Mutations in a minibinder designed against a Vibrio adhesin

The target is an adhesin from Vibrio, possibly a single domain of it. The site is a sheet surface and its exposed edge strand, against which the 89-residue binder lays its first strand and two helices.

Target sequence: MNKVKKIKNKVLLLVATIVSIPCSYANEFLTEDFYLTCTDTTFSKKEMISKVGSKINISGYGKTETNTIKSYMPLGKDGVLFFLEEEDGYNSSQKRLRSVTIEPLSGEIRIGYNIATIFKDSGNLLETYHKDYMDCR

Starting binder: MREPGEIFIRQISENEYTAIIKTRKGKEVKFIVKLTDKGIEVEDISVKDEEERKFYENVIKKHLLINLAFPNASKEEIKQFVKLIEELS

Predicted complex (target, then binder):
Amino acid sequence: MNKVKKIKNKVLLLVATIVSIPCSYANEFLTEDFYLTCTDTTFSKKEMISKVGSKINISGYGKTETNTIKSYMPLGKDGVLFFLEEEDGYNSSQKRLRSVTIEPLSGEIRIGYNIATIFKDSGNLLETYHKDYMDCR
Amino acid sequence: MREPGEIFIRQISENEYTAIIKTRKGKEVKFIVKLTDKGIEVEDISVKDEEERKFYENVIKKHLLINLAFPNASKEEIKQFVKLIEELS
């Protein structure tokens, strides 16, 4: 059963007060710095994803993107979802919410990078983008 | 294991989205996604295999929950959404 309808009626204002569930699960990806290399099998290229303190770095194709962790929550048994600092100011009506998921599954680490564009006044979702990173070691 | 690679979701109306999945094997699949009082409903347009269709449906629901629900959810709603994410995984 899904309560998605209720979510649409509760727009904005509580993002700053949704602090991840701290200490309910001691996760090494949450508490420790890490440095992972993930393979892009389609282009036979390696992308690097790291966490140093409160920052997530994603490097690949000659570019590095660094984002500050704003909050987090457990994801599944051993995973974590990081919510990154919001991107504001590009478009007066819209903002971007970035997040990273880390899921250790059956002997591999799966990482997802997500970007959501929402309308500031309504909180409604305009669009999302997601990319998987596989074989992270 | 089957992985989507990339997912693009874009709003077409108040409660309706298109979702495009580009798989790592280069396959591109489109869906219509509706937000209803019963939850997130994914309409299959082109996928014939039932197991493959269920996989894409679950991936779309998980992705949408992460990006739509978690940034706006209360503490109590987060507990419910984590449970739903686990069920979809």
């Amino acid at each position: 059963m899904n309560k998605v309808k209720k979510i649409k009626n509760k727009v904005l204002l509580l993002v700053a007060t949704i602090v991840s569930i701290p200490c309910s699960y001691a996760n090494e990806f949450l508490t420790e710095d890490f440095y992972l290399t993930c393979t892009d099998t389609t282009f036979s290229k390696k992308e690097m994803i790291s966490k140093v303190g409160s920052k997530i770095n994603i490097s690949g194709y000659g570019k590095t993107e660094t984002n500050t962790i704003k909050s987090y929550m457990p994801l599944g048994k051993d995973g974590v979802l990081f919510f990154l600092e919001e991107e504001d100011g590009y478009n007066s009506s819209q903002k971007r919410l970035r997040s990273v998921t880390i899921e250790p599954l059956s002997g591999e680490i799966r990482i997802g990078y997500n970007i959501a564009t929402i309308f500031k006044d309504s909180g409604n979702l305009l669009e999302t983008y997601h990319k998987d990173y596989m074989d992270c070691r | 294991m089957r992985e989507p690679g990339e997912i693009f979701i874009r709003q077409i109306s108040e409660n309706e989205y298109t979702a495009i999945i580009k798989t790592r094997k280069g396959k591109e699949v489109k869906f219509i996604v509706k937000l209803t009082d019963k939850g997130i409903e994914v309409e299959d347009i082109s996928v014939k295999d039932e197991e493959e269709r269920k996989f894409y449906e679950n991936v779309i629901k998980k992705h949408l929950l992460i990006n739509l629900a978690f940034p706006n959810a209360s503490k109590e709603e987060i507990k419910q959404f984590v449970k739903l994410i686990e069920e979809l995984s």

All structures and effects on binding described here are computational predictions, plausible perhaps but not measured. Each variant is made from and compared with the baseline, the best design up to that point.

Variant 1. Lys38Ser shortens a binder loop residue that has no stable target contact. The calculation is indifferent to it, and the baseline stands. The binder shifts and Ser38 only grazes target Lys10, which suggests that this position contributes little.

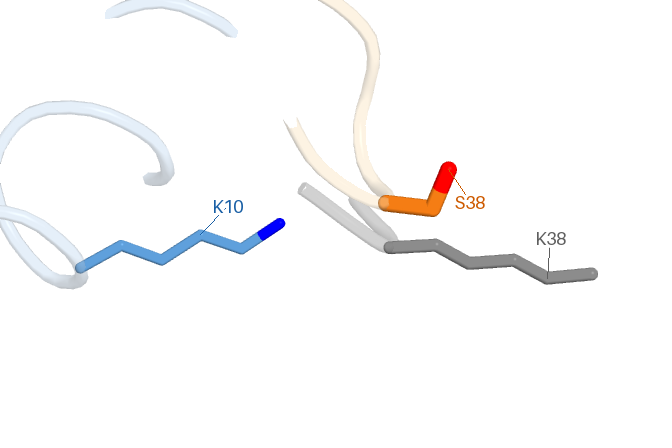
Lys38Ser near target Lys10, with the old side chain gray, the new one orange and target residues blue. The close-ups each come from a single predicted structure, whose polar contacts are dashed; only those that persist from model to model count as bonds in the text.

Variant 2. Glu6Ala truncates a first-strand residue that hydrogen-bonds to and packs against target Tyr129. The calculation disfavors it. Ala6 only brushes target Thr42 and Tyr129 to Lys131, and the repositioned binder loses helix contacts with target Met73, Leu81 and Glu103. A methyl group cannot replace the hydrogen bond, which probably helps hold the strand in position.

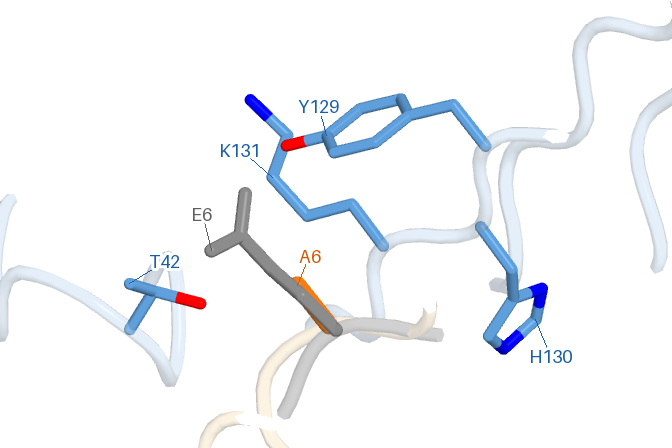
Glu6Ala with target Thr42, Tyr129, His130 and Lys131.

Variant 3. Pro4Lys alters a loop residue lightly touching target Asp132, and Phe8Ile a strand residue resting on target Tyr129. The pair is disfavored. Lys4 forms a salt bridge with Asp132 and a hydrogen bond to target His130, and Ile8 still packs on Tyr129, but binder Glu3 loses its salt bridge to target Arg110. Added charge pairing evidently does not ensure improvement, although neither mutation can be blamed alone.

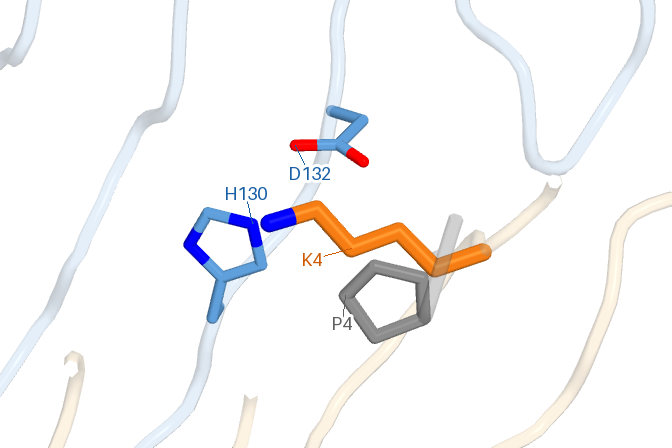
Pro4Lys with target His130 and Asp132.

Variant 4. Leu64Met changes a first-helix residue in marginal contact with target Leu125. The prediction is essentially unchanged, and the baseline is kept. Met64 finds no lasting partner, so the original contact seems to matter little.

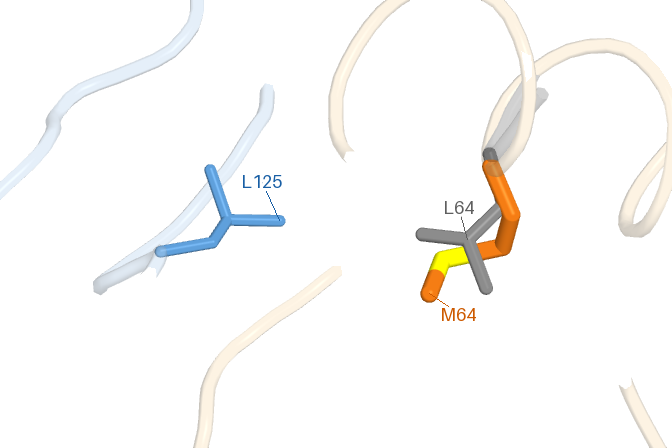
Leu64Met with target Leu125.

Variant 5. Ile9Ser changes a strand residue whose backbone pairs with target Thr128, and Ala69Ile enlarges a loop residue with no regular target contact. The calculation favors the combination, which becomes the baseline. Ser9 keeps the pairing and adds a hydrogen bond to Thr128, while Ile69 packs against target Val11 and Leu12. In the shifted pose, binder Asn67 also bonds to target Asn114, and salt bridges to target Arg110 and Glu103 disappear. A hydroxyl suits threonine and a larger aliphatic group suits a hydrophobic patch, so either mutation could be responsible.

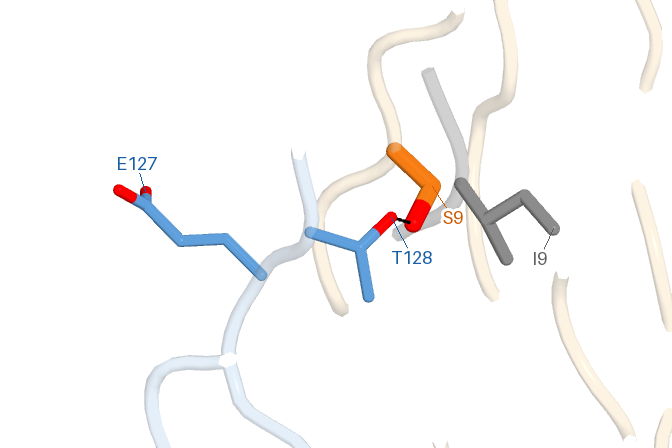
Ile9Ser with target Glu127 and Thr128.

Variant 6. Ile69Phe and Phe81Met replace two binder residues that lie against the target's N-terminal segment, the first on Val11 and Leu12, the second on Val11 and Val15. This variant is disfavored by the calculation. Phe69 packs on target Lys8 and Leu12, while Met81 makes only slight contact with target Leu81. Poorer hydrophobic coverage may be the cause, but the two effects are not separated.

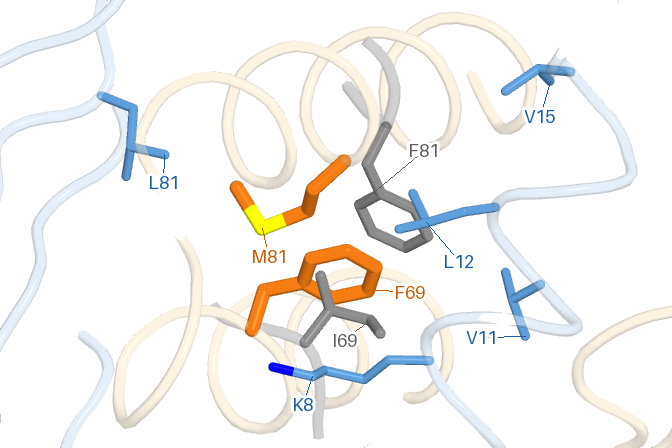
Ile69Phe and Phe81Met with target Lys8, Val11, Leu12, Val15 and Leu81.

Variant 7. Gln11Ile alters a strand residue that pairs with and packs against target Leu126, and His63Gln a helix residue hydrogen-bonded to target Thr128. Together they are strongly disfavored. Both positions keep those interactions, and Gln63 adds packing on target Thr128 and His130. Elsewhere, binder Asn67 loses target Asn114 and Leu125, but the local contacts do not explain so large a decline.

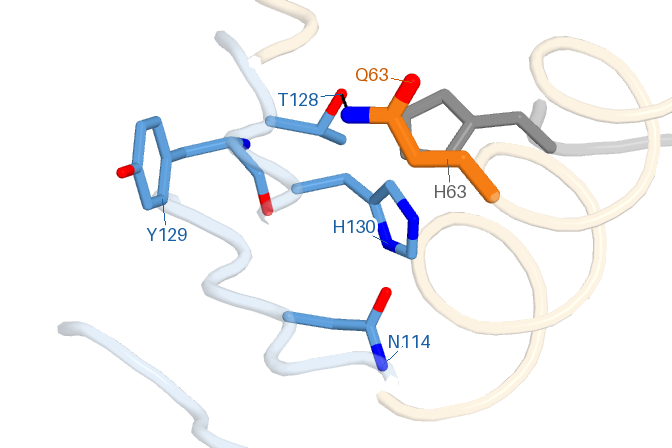
His63Gln with target Asn114, Thr128, Tyr129 and His130.

Variant 8. Tyr17Phe removes the hydroxyl from a second-strand residue that packs on target Leu125 and hydrogen-bonds to its backbone. The calculation heavily disfavors the change. Phe17 retains the packing without the bond, and binder Arg10 and Gln11 lose their packing on target Glu127 and Leu126. The hydroxyl probably secures this end of the strand pairing.

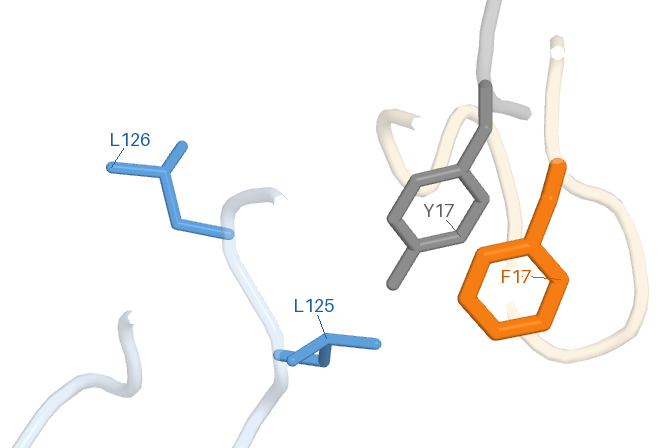
Tyr17Phe with target Leu125 and Leu126.

Variant 9. Pro4Tyr replaces a loop proline that now rests on target Asp132. It is favored by the calculation and carried forward. Tyr4 keeps that packing and adds a hydrogen bond to target Arg110, while binder His63 regains packing on target His130. A broad ring with a polar tip appears well suited to this charged surface.

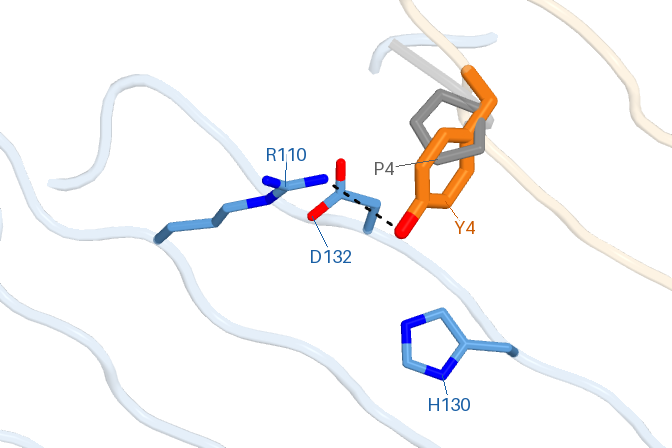
Pro4Tyr with target Arg110, His130 and Asp132.

Variant 10. Tyr4Leu exchanges that ring, bonded to target Arg110 and lying on Asp132, for an aliphatic group. The result is strongly disfavored. Leu4 packs against both residues but cannot hydrogen-bond through its side chain, and the binder moves. Nonpolar bulk alone seems a poor match for these charged partners.

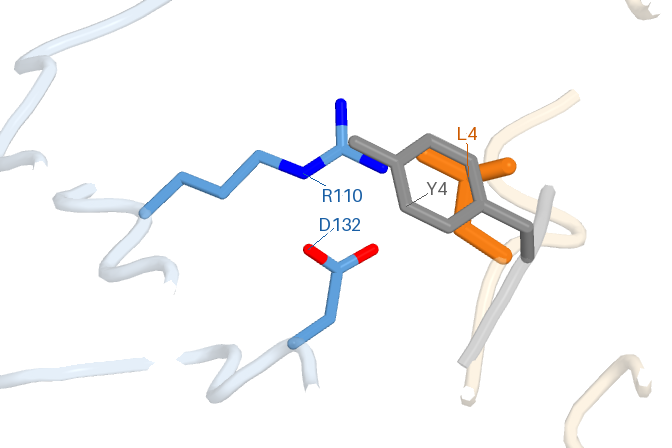
Tyr4Leu with target Arg110 and Asp132, the old binder overlaid on the new pose.

Variant 11. Gln11Leu, made on its own, changes the residue that pairs with and packs against target Leu126. The calculation disfavors it by a wide margin. Leu11 preserves both interactions, though the shifted binder loses hydrogen bonds to target Asn114 and Gly123. Together with variant 7, this suggests a preference for glutamine over branched hydrophobic residues, which the immediate contacts do not explain.

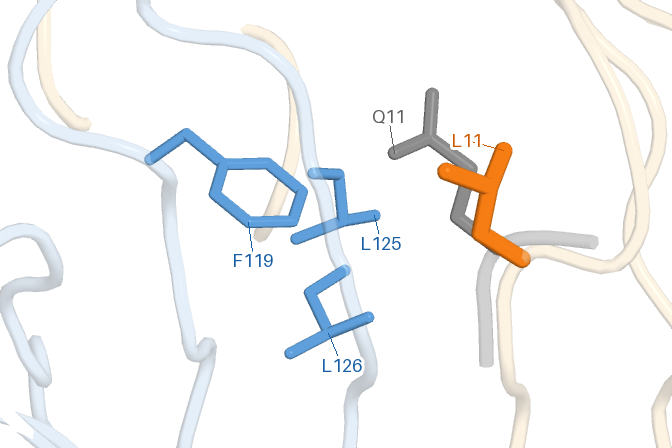
Gln11Leu with target Phe119, Leu125 and Leu126, the old binder overlaid on the new pose.

Variant 12. Arg24Ala truncates a loop residue that packs against target Thr41 and Met134. This mutation is strongly disfavored. Ala24 barely reaches target Thr41 and Thr42, and the pose changes. The long arginine side chain may help seat this loop against the target.

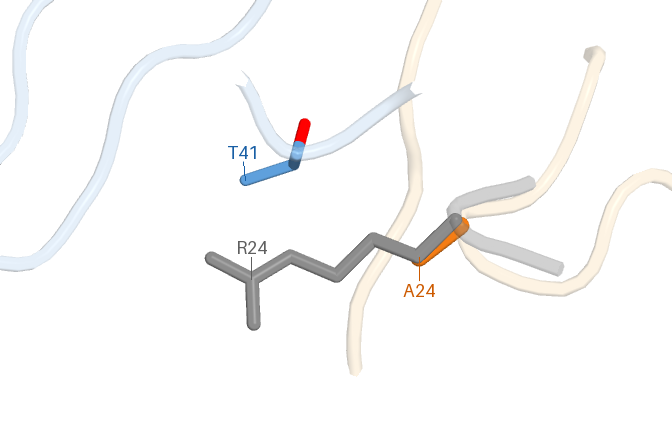
Arg24Ala with target Thr41, the old binder overlaid on the new pose.

Variant 13. Phe8Val shrinks a strand residue that, in this baseline, only grazes target Thr128. The calculation disfavors the substitution. Val8 packs on target Tyr129, but binder Arg24 and Ile78 lose their packing on target Met134 and Phe83, respectively. As isoleucine here was also part of a disfavored variant, the aromatic ring may help set the overall pose.

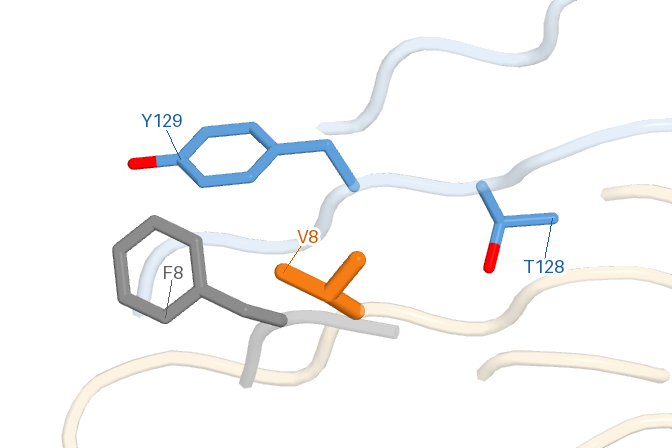
Phe8Val with target Thr128 and Tyr129.

Variant 14. Ile7Tyr changes a strand residue that pairs with and packs against target His130, and Arg24Leu the loop residue lying on target Thr41 and Met134. The combination is heavily disfavored. Tyr7 keeps only the backbone bond, Leu24 scarcely touches target Thr41 and Thr42, and binder His63 loses target Thr128. Given variant 12, removing arginine could account for this, so the effect of Tyr7 remains uncertain.

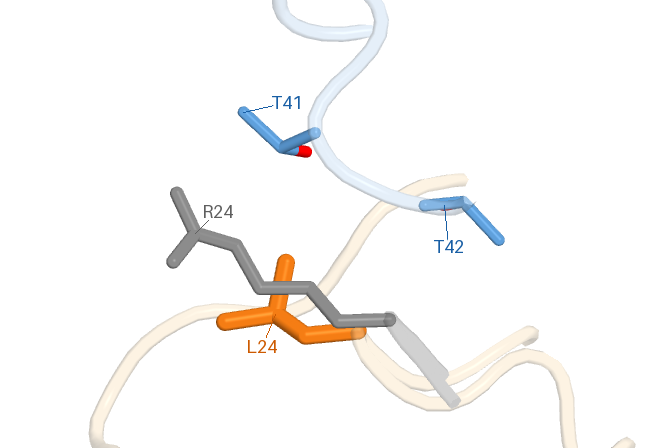
Arg24Leu with target Thr41 and Thr42, the old binder overlaid on the new pose.

Variant 15. Phe70Pro replaces a loop residue in slight contact with target Leu81. The calculation favors this variant, and it becomes the baseline. Pro70 has no persistent target contact, but the binder resettles: its Tyr4 bonds to target His130, its Lys62 forms a salt bridge with target Glu103, and its Asn67 exchanges the bond to target Asn114 for packing on Ala116. The benefit is probably indirect, perhaps from a stiffer loop beside binder Pro71.

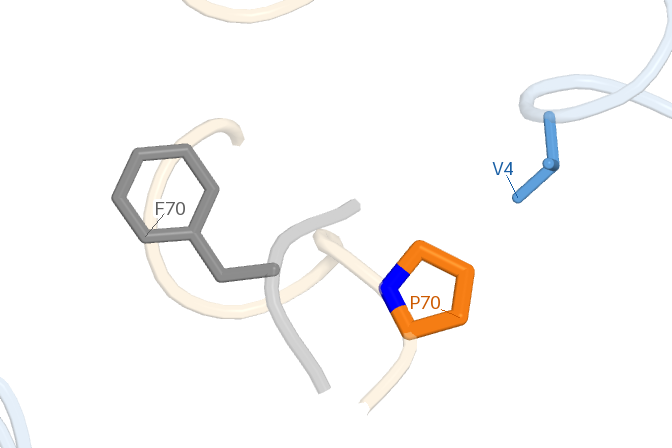
Phe70Pro with target Val4, the old binder overlaid on the new pose.

Variant 16. Gly5Val adds a side chain to a strand residue whose backbone pairs with target Asp132. It is neither favored nor disfavored, and is not retained. Val5 preserves the pairing, while binder Tyr4 trades its bond to target His130 for packing on Arg110. Position 5 apparently acts mainly through its backbone.

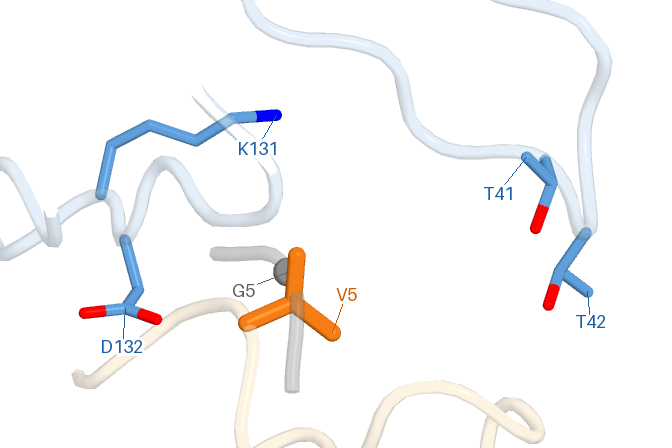
Gly5Val with target Thr41, Thr42, Lys131 and Asp132.

The best design is variant 15, which carries Pro4Tyr, Ile9Ser, Ala69Ile and Phe70Pro. The calculation strongly favors it over the start and predicts its interface with confidence.

Final binder: MREYGEIFSRQISENEYTAIIKTRKGKEVKFIVKLTDKGIEVEDISVKDEEERKFYENVIKKHLLINLIPPNASKEEIKQFVKLIEELS

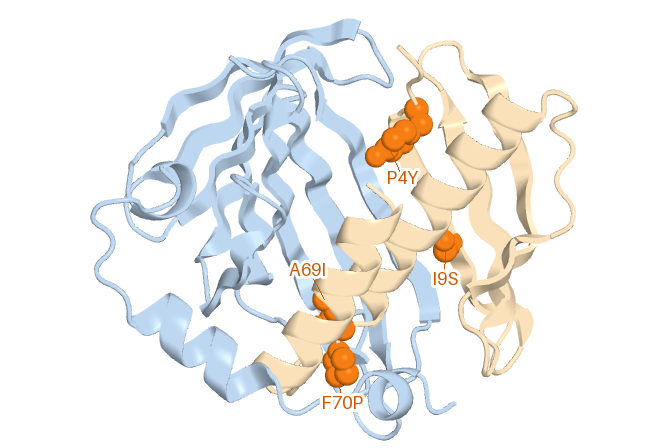
The final complex, with the target pale blue, the binder pale orange and side chains that differ from the start as orange spheres.

The predictions favor a binder that extends the target's sheet, with binder positions 5, 7, 9 and 11 pairing with target Asp132, His130, Thr128 and Leu126, respectively. Around this strand they favor hydrogen-bonding side chains: Tyr4 near target His130 and Arg110, Glu6 at target Tyr129, and Tyr17 at the backbone of target Leu125. Binder Gln11, Phe8 and Arg24 are also preferred over the replacements tried, although Arg24 is not among the final design's main contacts. Ser9 and Ile69 are supported only as a pair.

On the sheet face, binder Lys62 and His63 meet target Glu103 and Thr128, while hydrophobic Ile69, Pro71, Ile78 and Val82 cover target Met73, Phe83, Leu97 and Ile118. Most of these were not varied individually. Proline at binder position 70 is preferred to phenylalanine, and positions 5, 38 and 64 tolerate the substitutions tried. The predictions argue against nonpolar replacements for the binder's Tyr4, Glu6, Gln11, Tyr17 and Arg24, even where packing survives. They also discourage judging a design by one salt bridge, since the bridge to target Glu103 appears in favored and disfavored variants alike.